Designing a minibinder against a P-II family nitrogen regulator

The target is a P-II family nitrogen regulator, a small signaling protein that helps control nitrogen metabolism. Its binding site consists of an exposed strand edge, a neighboring helix and the largely nonpolar surface between them.

Target sequence: MKEIKAFIKPNRIQRVIEALSDNGFKSMTLSQAEGTGAFKSKGARPSLDFHVTDSPVVKLELVCQNEEAQAAIEIILKNSKTEEPGDGIIYIANIEDAFQIKTGDSLKKD

Starting minibinder of 63 residues: SEIVVNVNVRLRSGEIVQVRQTVYEDDDGLFVIEPDARGKSDEAIRLSTAFLRELMPDLPWAN

Modelled complex:
Amino acid sequence: MKEIKAFIKPNRIQRVIEALSDNGFKSMTLSQAEGTGAFKSKGARPSLDFHVTDSPVVKLELVCQNEEAQAAIEIILKNSKTEEPGDGIIYIANIEDAFQIKTGDSLKKD
Amino acid sequence: SEIVVNVNVRLRSGEIVQVRQTVYEDDDGLFVIEPDARGKSDEAIRLSTAFLRELMPDLPWAN
Repeated sequence: MKEIKAFIKPNRIQRVIEALSDNGFKSMTLSQAEGTGAFKSKGARPSLDFHVTDSPVVKLELVCQNEEAQAAIEIILKNSKTEEPGDGIIYIANIEDAFQIKTGDSLKKD
Repeated sequence: SEIVVNVNVRLRSGEIVQVRQTVYEDDDGLFVIEPDARGKSDEAIRLSTAFLRELMPDLPWAN
């Protein structure tokens, strides 16, 4: 199995989610990634009025079978690119197995 | 059909919680976010719902 972690600009997430869903990837995890260092905007405020998207990226995570991973990667790449720097990165990891806690069932298909 | 989006949010306490959100299109063509609210605080539900809506601004939301 594969775990895919993609760090994507907020203004591309809707396009990515829609494309993943249209291609059968209908379960994913989203997290707000905190912006650190060089990508903070000059206008960033430390106040409680902080915008949800003040972080430059959103983390998208999904787990899929080995044969599905290339399709998911291509969808994410195609739909996350912009004309500006900082388009993010995709990490791919091998996972040996995954178990549903409620049932104890393995998610691995062999 | 529906999309399941698990949203990780940081609460005011600093705790990170995950809220399972189902996004689906209703009979009128409007989109609905339906949280699994079991064992989740009002803060967690509000933050995870707001996060999804801000990230998908072009969908015609029902509510």

Every structure here is a prediction, and every outcome is computed from those structures rather than measured. Each candidate is made from and compared with the current lead, initially the starting design.

What does Ser1Pro do at the binder's tip, where serine grazes target Lys26? It is predicted to weaken binding. Proline keeps the same faint contact, so the contacts do not explain the loss.

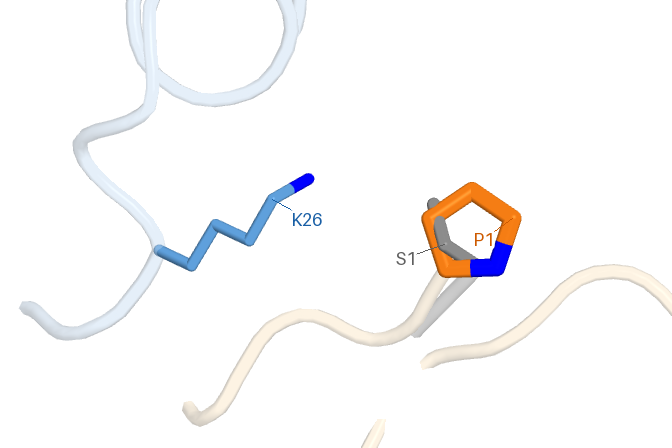
Ser1Pro beside target Lys26, with the old side chain gray, the new one orange and target residues blue. In every panel, a dashed line is a polar contact in that particular model; some don't hold up in repeat predictions, and the text doesn't count them.

Asn6, on the binder's first strand, forms backbone hydrogen bonds with target Met28 and Leu30 and rests against Thr29. How does Asn6Asp fare? It is predicted to be neutral and is not kept. Aspartate preserves these contacts, probably because it is similar in shape and the hydrogen bonds use the backbone.

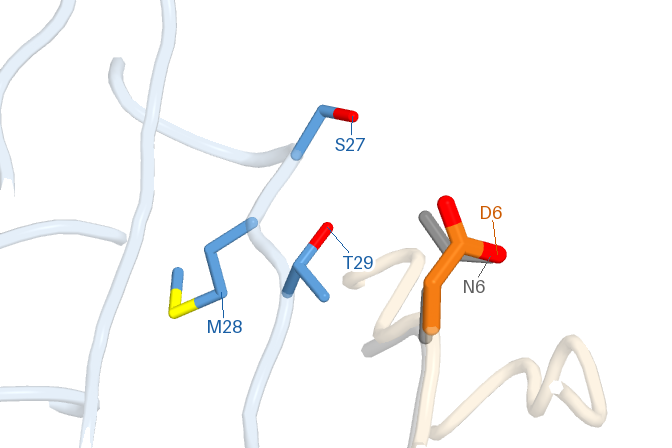
Asn6Asp with target Ser27, Met28 and Thr29.

In the binder's loops, Glu2 brushes target Lys26, while Asp58 lies against target Gln14 and makes a backbone hydrogen bond to it. What follows from Glu2Trp with Asp58Glu? The pair is predicted to be strongly deleterious. No reliable bound arrangement emerges, and neither mutation can be blamed individually.

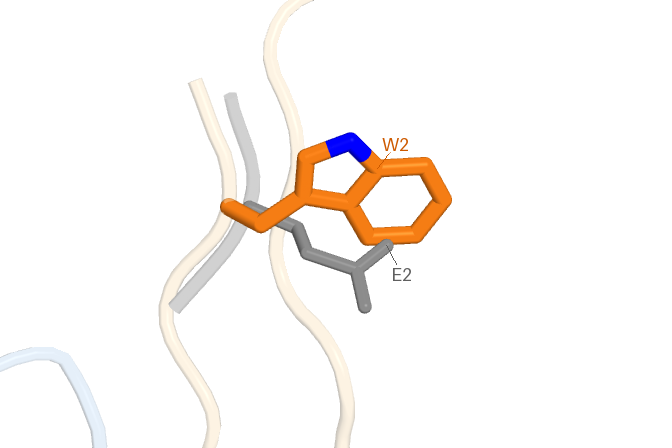
Glu2Trp overlaid on the current lead's pose, with no target residue near enough to draw.

On the binder's helix, Phe51 contacts target Leu30, Ser31, Gln32, Val52 and Val58, and Leu55 contacts target Pro10, Ile13 and Val58. What happens with Phe51Ile and Leu55Met? They are predicted to weaken binding greatly, leaving the binder's placement uncertain. Isoleucine may not cover the surface that the broad ring did, though the methionine could also be responsible.

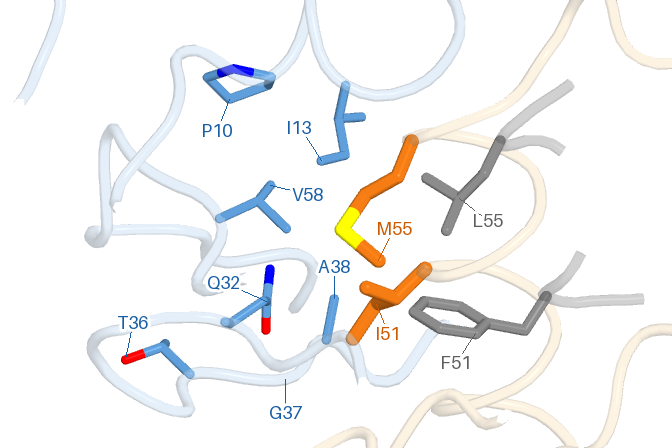
Phe51Ile and Leu55Met amid target residues including Pro10, Ile13, Gln32 and Val58.

Binder strand residue Asn8 pairs its backbone with target Leu30, and both touches and hydrogen bonds to target Ser31. What is the effect of Asn8Arg? It is computed to be highly unfavorable. The complex cannot be modelled with confidence, but a long, charged side chain plausibly fits poorly beside the paired strands.

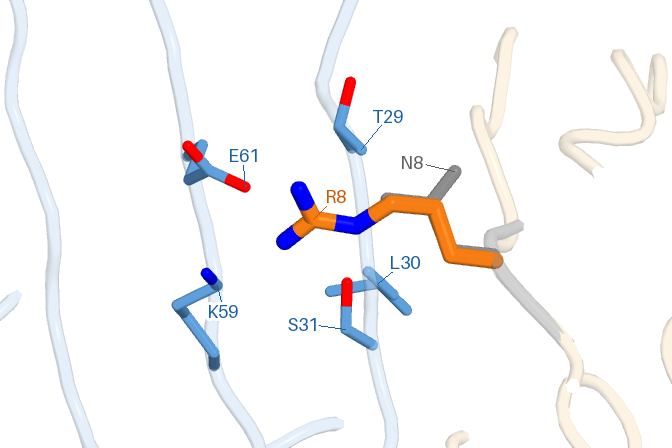
Asn8Arg overlaid on the current lead's pose, near target Thr29, Leu30, Ser31, Lys59 and Glu61.

Binder Ser1 and helix residue Leu52 lightly touch target Lys26 and Leu30, respectively, while loop residue Met56 leans on target Gln14 and Ile17. How do Ser1Gln, Leu52Met and Met56His fare together? They are predicted to be severely deleterious, with no dependable pose. Losing methionine's flexible, nonpolar contact with the target helix is one possible cause.

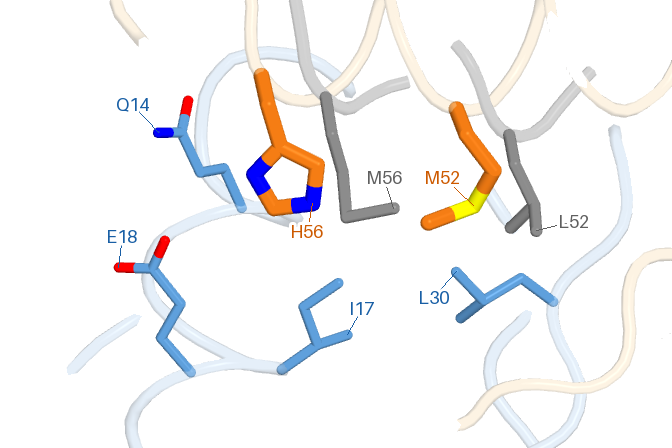
Met56His and Leu52Met with target Gln14, Ile17, Glu18 and Leu30.

What about Ser1Tyr alone, replacing the binder serine that skims target Lys26? It is predicted to weaken binding sharply, and the binder cannot be placed reliably. The ring may be hard to accommodate, although so slight an original contact does not explain so large an effect.

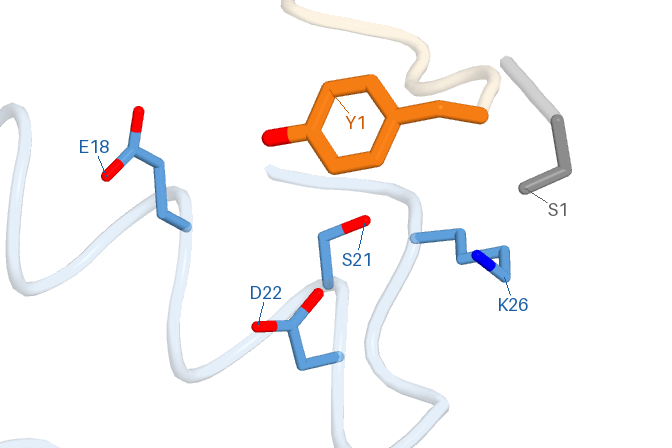
Ser1Tyr with target Glu18, Ser21, Asp22 and Lys26.

How does the binder respond to Met56Arg, where methionine lies against target Gln14 and Ile17? The mutation is computed to be very unfavorable. There are no trustworthy new contacts to inspect, but a charged group probably suits the nonpolar Ile17 surface less well than methionine does.

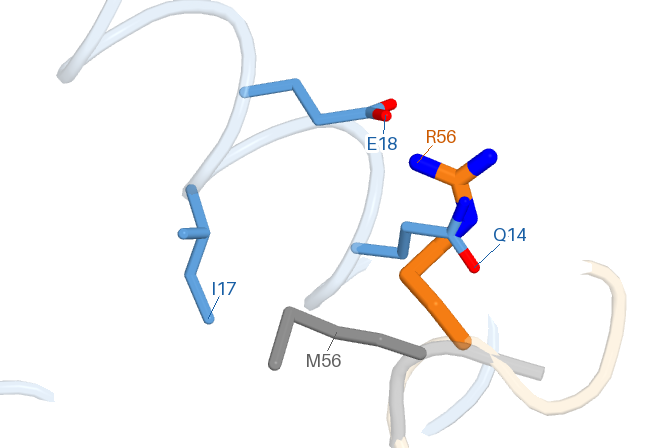
Met56Arg overlaid on the current lead's pose, beside target Gln14, Ile17 and Glu18.

Binder Leu55 sits against target Pro10, Ile13 and Val58, while loop residue Leu59 only grazes target Gln14 and Glu18. What comes of Leu55Val with Leu59Lys? The pair is predicted to be beneficial and becomes the current lead. Lys59 rests on Glu18 and forms a salt bridge with it, Val55 retains only Ile13, and binder Asp58 loses its packing against Gln14. The charge pairing may outweigh the lost packing, though neither mutation is tested alone.

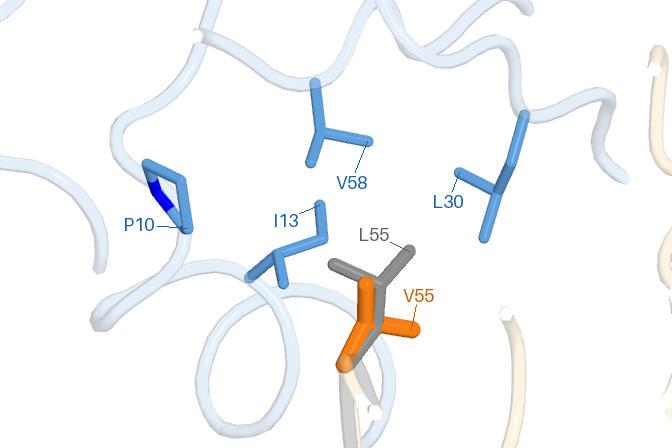
Leu55Val with target Pro10, Ile13, Leu30 and Val58.

Binder strand residue Val7 brushes target Leu30, while Arg12 in a loop and Glu54 on the helix make no lasting target contact. What do Val7Asn, Arg12Asn and Glu54Phe do? They are predicted to be strongly deleterious. Asn7 still brushes Leu30 and Phe54 just reaches target Pro10, but the binder shifts. Its Asp58 regains packing on target Gln14, while its Ile3 and Val5 lose packing on target Lys26 and Met28, respectively. A polar residue at position 7 may unsettle the strand.

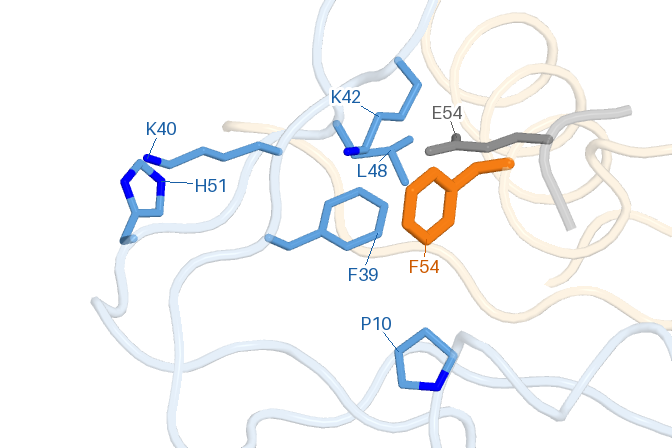
Glu54Phe amid target residues including Pro10, Phe39 and Leu48.

Val5, on the binder's first strand, contacts target Met28 and Leu30. How does Val5Phe compare? It is predicted to strengthen binding and is carried forward. Phenylalanine keeps both contacts and also reaches target Ile17, although binder Lys59 loses its packing against target Glu18. The larger ring likely fills nonpolar space between the target's strand and helix.

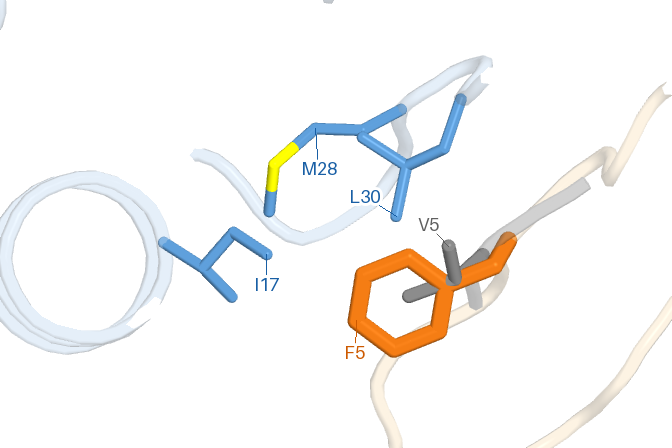
Val5Phe with target Ile17, Met28 and Leu30.

In the binder's loops, Glu2 skims target Lys26, Met56 contacts target Gln14 and Ile17, and Pro57 rests on that same Gln14. What results from Glu2Gln, Met56Gln and Pro57Thr? The set is computed to be highly unfavorable and yields no credible pose. This fits a need for nonpolar character at position 56 without isolating it.

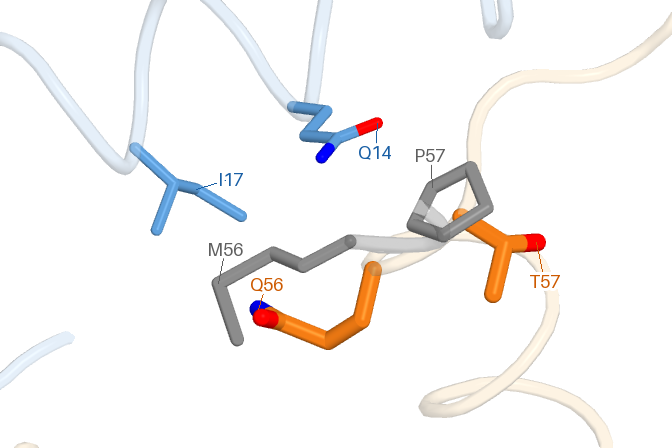
Met56Gln and Pro57Thr with target Gln14 and Ile17.

Ile3, on the binder's first strand, touches target Ser21 and Lys26, whereas Phe31 on its third strand and Leu47 on its helix have no stable target contact. How do Ile3Thr, Phe31Val and Leu47Glu fare? They are predicted to be neutral, so the current lead stands. Thr3 hydrogen bonds to Ser21 and still touches Lys26, binder Lys59 settles against target Glu18, and binder Arg38 nears the like-charged target Lys102. Small gains and costs may cancel.

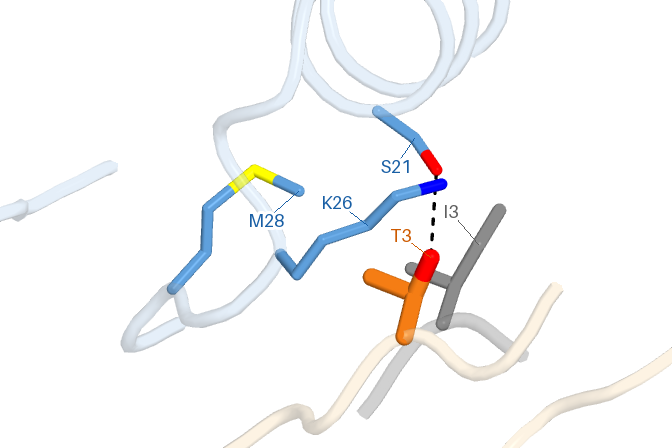
Ile3Thr with target Ser21, Lys26 and Met28.

Binder Val7 lightly touches target Leu30, and binder Asp58 makes a backbone hydrogen bond to target Gln14. What happens with Val7Asn and Asp58Ser? They are predicted to weaken binding greatly. Both contacts survive, but binder Phe51 loses target Val58. Both candidates containing Val7Asn fare badly, which suggests, without proving, that the strand needs valine's nonpolar, strand-favoring side chain.

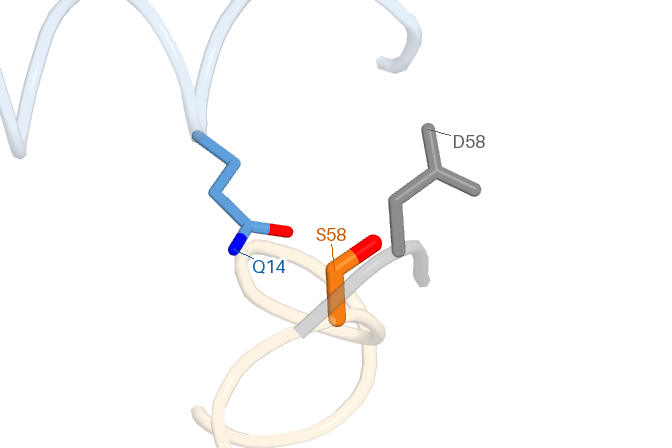
Asp58Ser with target Gln14.

Binder Glu2 and Leu52 graze target Lys26 and Leu30, respectively, and binder Ile3 lies against target Ser21 and Lys26. What do Glu2Leu, Ile3Leu and Leu52Ala bring? They are predicted to be deleterious. The new leucines keep the old contacts, while Ala52 loses Leu30. Binder Val4 gains contact with target Ser27, and binder Val55 gains contact with target Ile17 and a backbone hydrogen bond with Gln14. These gains do not explain the result, though alanine may leave a cavity.

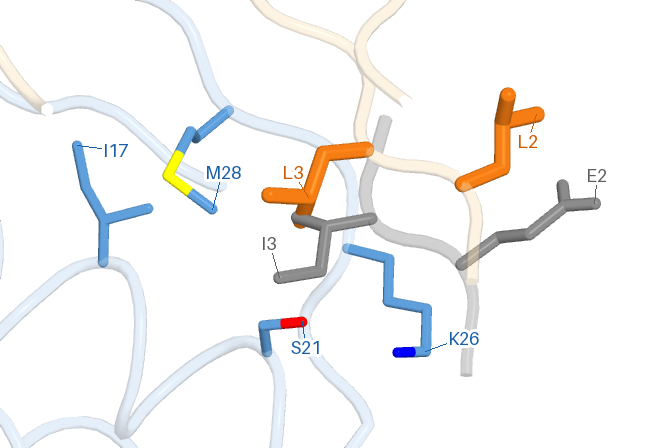
Ile3Leu and Glu2Leu with target Ile17, Ser21, Lys26 and Met28.

Binder Ile3 contacts target Ser21 and Lys26, while Ile16 on the second strand and Ala62 in a loop have no persistent target partner. How does Ile3Thr fare with Ile16Arg and Ala62Arg? The combination is computed to be favorable and becomes the current lead. Thr3 hydrogen bonds to Ser21 and keeps Lys26, neither arginine steadily engages the target, and binder Asn8 loses its hydrogen bond to target Ser31. Threonine suits this polar spot, but it also appeared in a neutral candidate, so the contacts do not fully explain the gain.

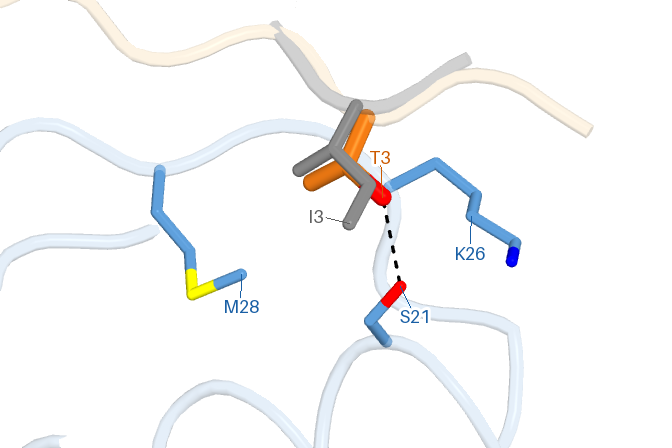
Ile3Thr beside target Ser21, Lys26 and Met28.

What do Phe31Val and Leu47Glu do on their own, at binder positions without steady target contact? They are predicted to be neutral and are not kept. Neither new residue engages the target, although binder Asn8 regains its hydrogen bond to target Ser31 and binder Lys59 its packing against target Glu18. Since the pair was also neutral when introduced with Ile3Thr, threonine alone may contribute little, and the arginines may help indirectly.

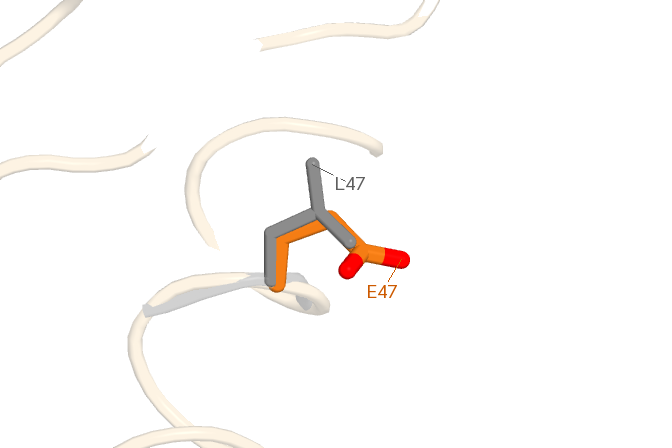
Leu47Glu, with no target residue near enough to draw.

Binder loop residue Pro57 now only brushes target Gln14. What is the effect of Pro57Leu? It is predicted to weaken binding. Leu57 makes a backbone hydrogen bond to Gln14 and binder Lys59 rests against target Glu18, but binder Met56 loses target Ile17. Proline's rigidity may help hold the methionine in place.

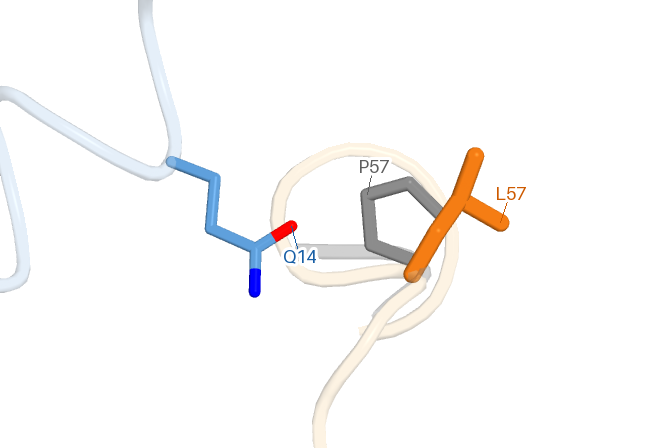
Pro57Leu with target Gln14.

The best design overall carries Ile3Thr, Val5Phe, Ile16Arg, Leu55Val, Leu59Lys and Ala62Arg. It is predicted to bind far better than the starting design, and its interface is modelled with confidence.

Final sequence: SETVFNVNVRLRSGERVQVRQTVYEDDDGLFVIEPDARGKSDEAIRLSTAFLREVMPDKPWRN

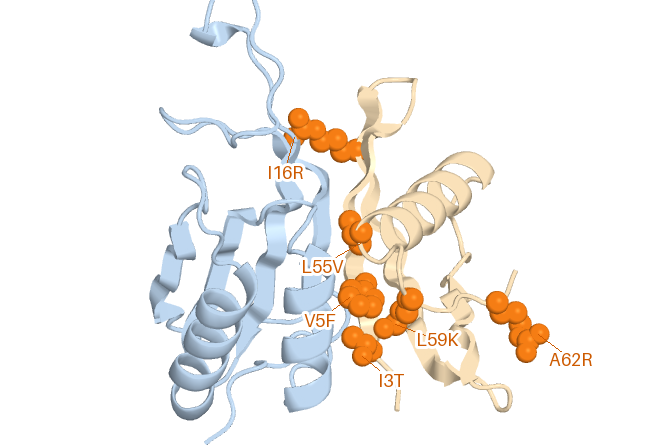
The whole final complex, with the target pale blue, the binder pale orange and side chains that differ from the start as orange spheres.

The predictions favor a binder that extends the target's sheet, pairing the backbones of its Val4, Asn6 and Asn8 with target Lys26, Met28 and Leu30. Nonpolar side chains cover the adjoining surface: Phe5 on target Ile17, Met28 and Leu30, Phe51 around target Leu30 and Val58, Val55 on target Ile13, and Met56 on target Gln14 and Ile17. The aromatic ring at position 5 is the only gain traced to a single mutation. At the rim, the favored design uses small hydroxyl residues, Ser1 and Thr3, to hydrogen bond with target Lys26 and Ser21, respectively. Its Asp58 makes a backbone hydrogen bond to target Gln14, and its positive Lys59 pairs with target Glu18.

On the binder, the predictions tolerate aspartate at position 6 and the paired mutations at 31 and 47. They disfavor proline or tyrosine at 1, arginine at 8 or 56, and leucine in place of Pro57. Less certainly, because the mutations came in groups, they also argue against asparagine at 7, other polar residues at 56, and smaller side chains at 51 or 52.